Mutating a minibinder against carbonyl reductase

The target was carbonyl reductase (NADPH) from Protostomia.

Target sequence: MTRIAVVTGGNKGIGFCIVKQLCQKFNGIVYLTARNTNLGQAAVTELEKLGLKPHFHQLDVSDDDSVNVFKEYLSKTYNRLDILINNAAIAFKMDATDPFGIQAEETLKINYFGLKKVCNALYPLLKPHARVVHLSSGAGHLSKIPGASLRAKLSDPDLTEEDLDKLMNDFISSAKAGTHVEAGWPQSAYSVSKVGVSTLTRIHQKLFDKDAREDLVVNSVHPGFVDTDMTSHGRSSAFSRYRASMMTPDRGAQAPVYLALLPPNTDIKGKYIWSDNTVVDWLAESTPPL

Starting binder: SEEREILKKIYKAMKKVFKALLFIEELHKKGIISKKELEEAEKELINIFMKLEKLFLKIQDDSGMYQAYPALYDFSDDDDNKIYI

No experimental measurements were used, so all structures and binding effects here are computational predictions.

For L to G at position 7, K to H at 8 and Y to K at 11, predicted binding was lower. On the binder's first helix, H8 added a hydrogen bond to the backbone of target M94, but K11 lost the tyrosine's packing on target D95. That loss may have outweighed the gain, and the starting design remained the current lead.

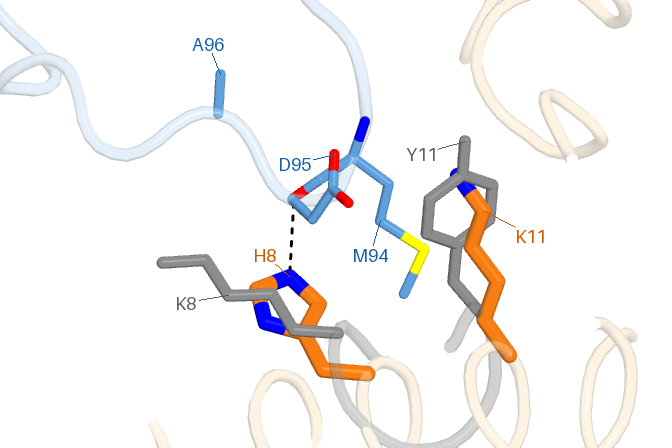
K to H at 8 and Y to K at 11 near target M94 and D95, with old side chains gray, new ones orange and target residues blue. In every panel, a dashed line is a polar contact in that particular model; the text counts only contacts that most of the models share.

With E to Y at position 25 and I to L at 83 in place, the modelled target was engaged worse than by the current lead. Binder L83 kept the isoleucine's contacts. On the first helix, however, E25 had hydrogen-bonded to target S236 and the backbone of S237 and A238, whereas Y25 only packed on target F239. A carboxylate probably suited this polar spot better.

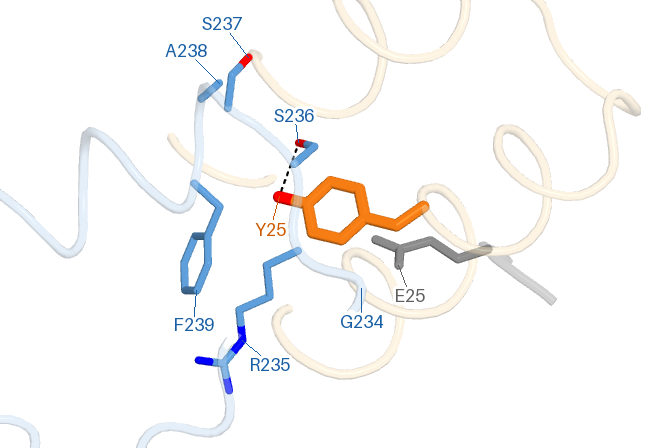
E to Y at 25 near target S236, S237, A238 and F239.

Given K to I at position 15 and F to Y at 75, predicted binding dropped. The first mutation traded a salt bridge with target D95 for packing on target H233. The second moved a binder loop residue from target H233 and F239 to K93 and S232. The pose also shifted, making the cause hard to isolate.

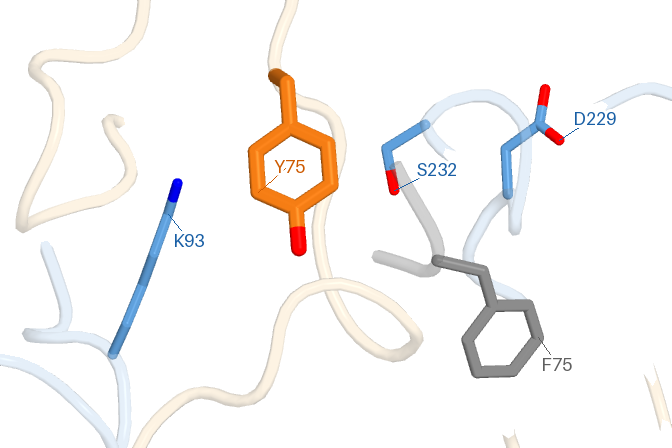
F to Y at 75 near target K93 and S232, with the old binder laid onto the new pose.

The variant with M to A at position 65 and Y to A at 69 was predicted to bind more strongly, and became the current lead. Binder A65, in a loop, only grazed target Q187, where methionine had packed. On the third helix, A69 kept target F225 but gave up V226, M246 and a hydrogen bond to R243. Binder Y73 gained packing on target F225 and M246, suggesting that a smaller neighbor let it settle in.

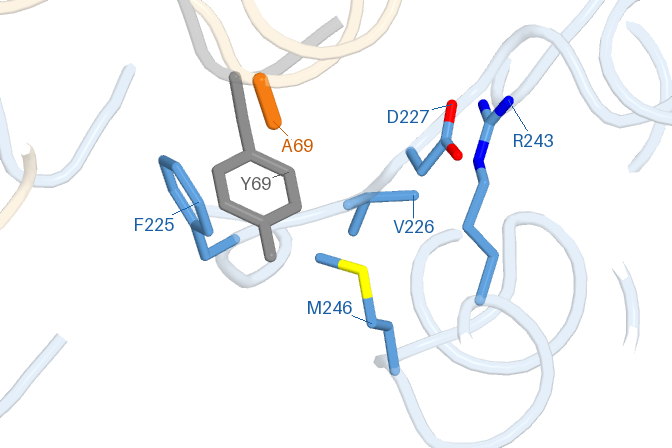
Y to A at 69 near target F225, V226, R243 and M246.

With K to G at position 8, M to F at 50 and Y to D at 73, computed affinity decreased sharply, and no reliable pose emerged. Binder K8 had packed on target D95, M50 on target Y242, and Y73 on target F225, R243 and M246. Aspartate would replace that last ring poorly and glycine can destabilize a helix, but the cause remained uncertain.

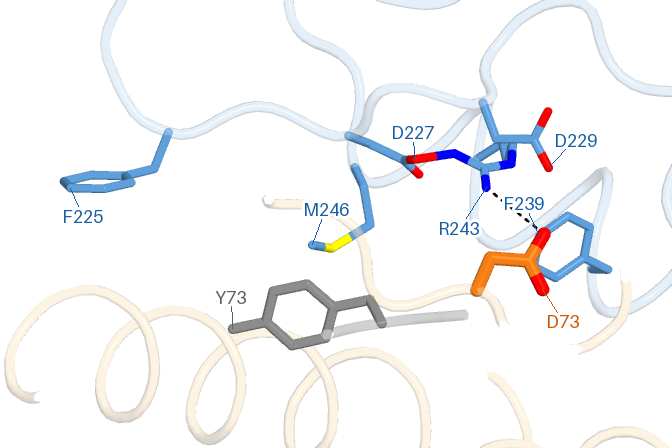
Y to D at 73 near target F225, R243 and M246.

According to the prediction, F to Y at position 56 and I to V at 83 made the binder better at holding the target, and both were carried forward. Y56, on the second helix, still packed on target M94. V83, whose branched side chain suits a strand, still paired with the backbone of target A91 and packed on target K93. The gain may have been indirect, since binder E53 recovered a salt bridge with target R243 and binder N81 gained packing on target F92.

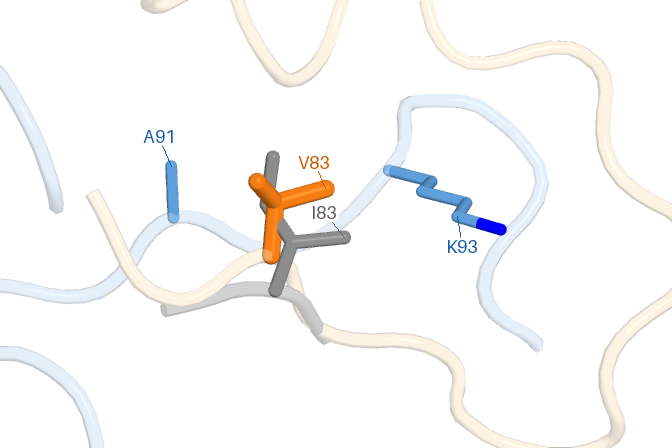
I to V at 83 near target A91 and K93.

For E to I at position 42 and A to F at 65, predicted binding was much lower. On the second helix, I42 still packed on target A238 but could not keep the salt bridge with target R241. F65 packed on target Q187 as alanine had, while binder S1 and R4 lost their hydrogen bonds to that residue. Lost charge pairing and crowding were both plausible causes.

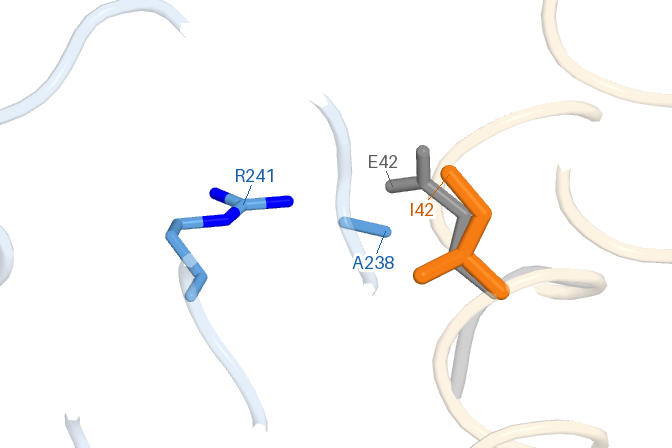
E to I at 42 near target A238 and R241, with the old binder laid onto the new pose.

With F to Q at position 18 and D to Y at 80, the target was engaged far worse in the model, and the pose shifted. Binder Y80 kept the backbone hydrogen bond to target K93. On the first helix, F18 had packed on target H233 and F239, but Q18 made no lasting contact, suggesting that this spot needed a ring.

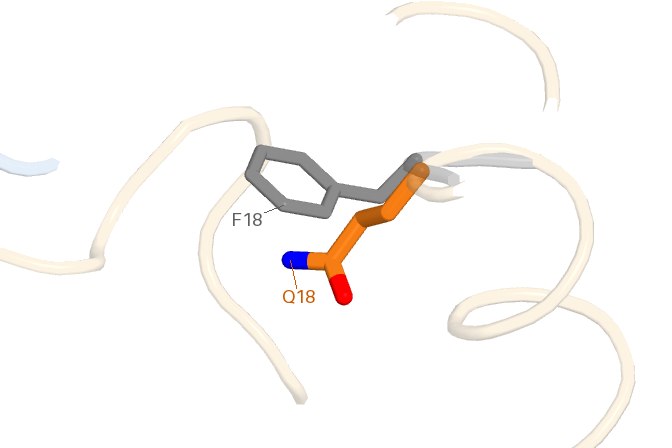
F to Q at 18, with no target residue close enough to draw.

Given F to Y at position 18, S to D at 76 and N to D at 81, predicted binding fell steeply. Binder Y18 kept target F239 and exchanged H233 for S236. In the binder's loop, D76 traded a hydrogen bond to target K93 for a salt bridge with target R235. D81 gained hydrogen bonds to target T97, but lost packing on target F92 and put a negative charge beside target D98, the asparagine's former hydrogen-bond partner. That repulsion may have contributed.

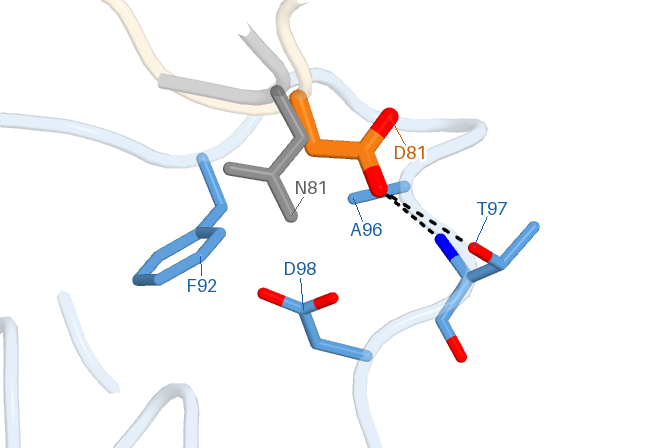
N to D at 81 near target F92, T97 and D98.

The variant with A to V at position 69, Y to D at 73 and I to K at 85 was predicted to bind far less strongly, with no trustworthy pose. Binder A69 and Y73 had both packed on target F225, while I85 had paired with target A89 and packed on A89, I90 and Y190. Charges probably suited these largely nonpolar surfaces poorly.

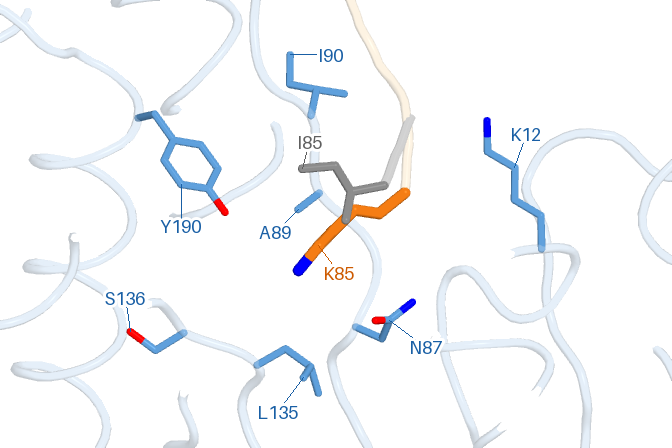
I to K at 85 near target A89, I90 and Y190.

With F to Y at position 18, L to V at 22 and P to E at 70, computed affinity increased, giving a new current lead. Binder Y18 kept target F239 and exchanged H233 for M230. Nearby, V22 packed on target R235 instead of S236, and binder E25 gained a hydrogen bond to target S237. E70 packed on target T228 as proline had. No mutation could be credited alone, but tyrosine at 18 was evidently tolerated, pointing to the loop mutations in its earlier setback.

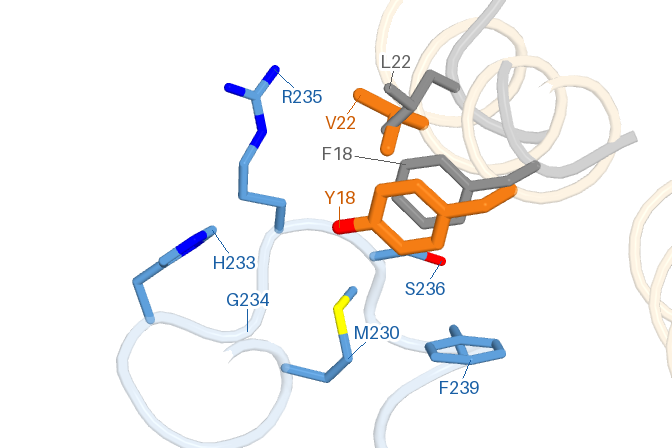
F to Y at 18 and L to V at 22 near target M230, R235 and F239.

According to the prediction, D to E at position 61, D to N at 77 and D to E at 80 left the binder about as good at holding the target. The longer E61 reached target K144 for a salt bridge. Binder N77 gained a backbone hydrogen bond to target K93 and E80 kept one, but binder D74 and S76 lost their polar links to that lysine. These changes may have cancelled, and the current lead stayed.

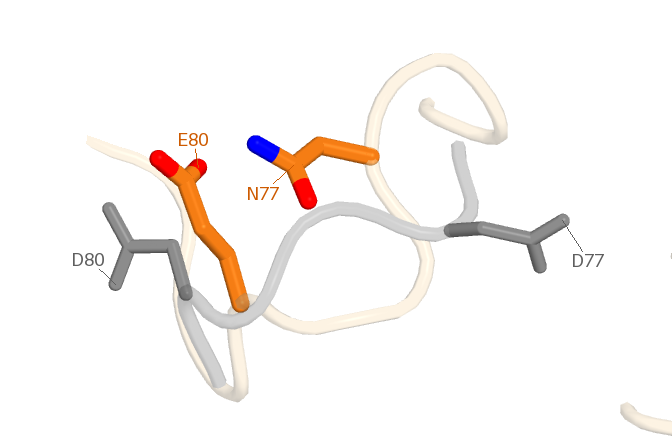
D to E at 80 and D to N at 77, with no target residue close enough to draw.

For E to H at position 70 and Y to F at 73, predicted binding was far lower. Binder H70 still packed on target T228, and F73 kept target F225 and R243 while exchanging D227 for M246. The tyrosine hydroxyl or glutamate charge may have mattered, but the contacts did not explain so large a drop.

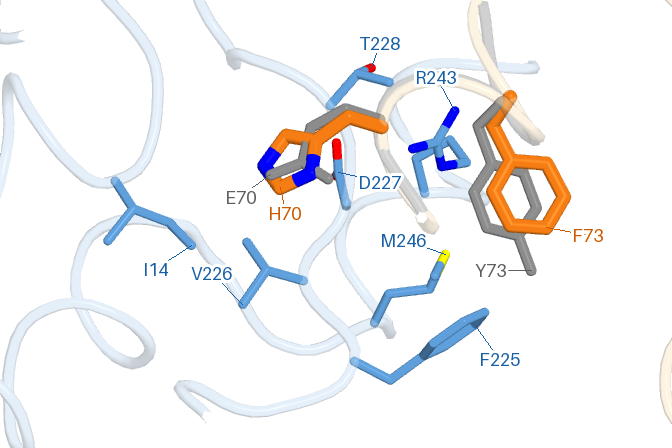
Y to F at 73 and E to H at 70 near target F225, D227, T228 and R243.

With F to Q at position 75 and I to V at 85, the modelled target was engaged much worse. Binder Q75 still touched target F239, though without an aromatic ring. V85 kept its strand pairing with target A89 but no longer reached target I90. Poorer nonpolar packing at either site could have been responsible.

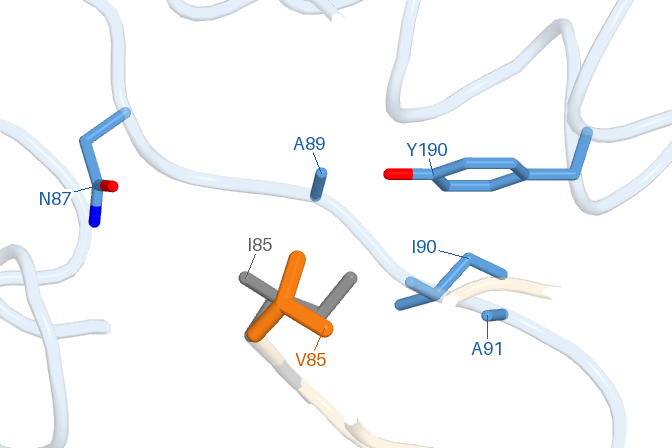
I to V at 85 near target A89 and I90.

Given A to V at positions 68 and 69, predicted binding dropped sharply. Binder V68 added target A91 to its packing on Y190, while V69 kept target F225 but lost V226. Binder R4, S63 and Y66 also lost contacts, suggesting that the branched side chains disturbed a close fit.

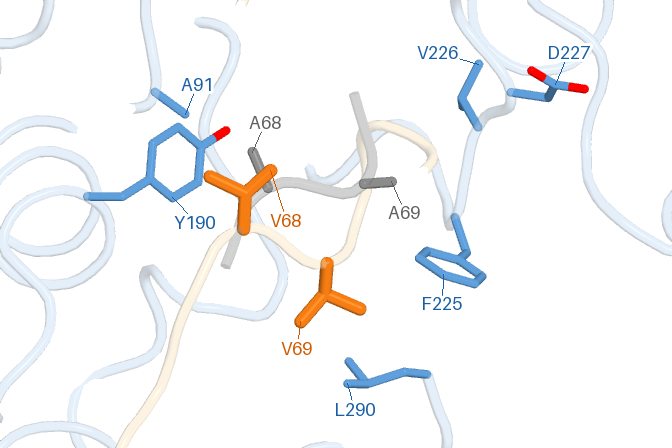
A to V at 68 and 69 near target A91, Y190, F225 and V226.

The best design carried Y18, V22, Y56, A65, A69, E70 and V83. It had a confidently modelled interface and was predicted to bind far better than the start.

Final binder: SEEREILKKIYKAMKKVYKALVFIEELHKKGIISKKELEEAEKELINIFMKLEKLYLKIQDDSGAYQAAEALYDFSDDDDNKVYI

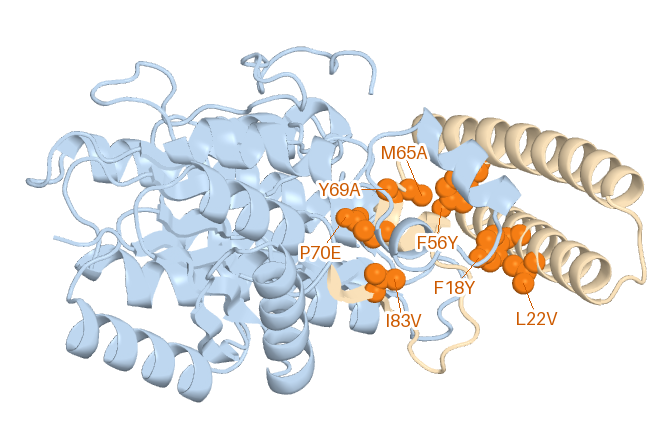
The final complex, with the target pale blue, the binder pale orange and side chains that differ from the start as orange spheres.

Although mutations were always tested in groups, the predictions favored aromatic rings at binder positions 18 and 75 against target F239, and tyrosine at 73 against target F225 and R243, with small alanines at 65, 68 and 69. They favored a terminal binder strand pairing with target A89 and A91, with valine at 83 and isoleucine at 85. Polar support came from binder K15 with target D95, E25 with target S237, E42 with target R241 and N81 with target D98, while binder Y11 packed on target M94 and D95. The changes to avoid, by these predictions, were removing those polar partners, adding bulk at 65, 68 or 69, putting charge at 73 or 85, and placing an acid beside target D98.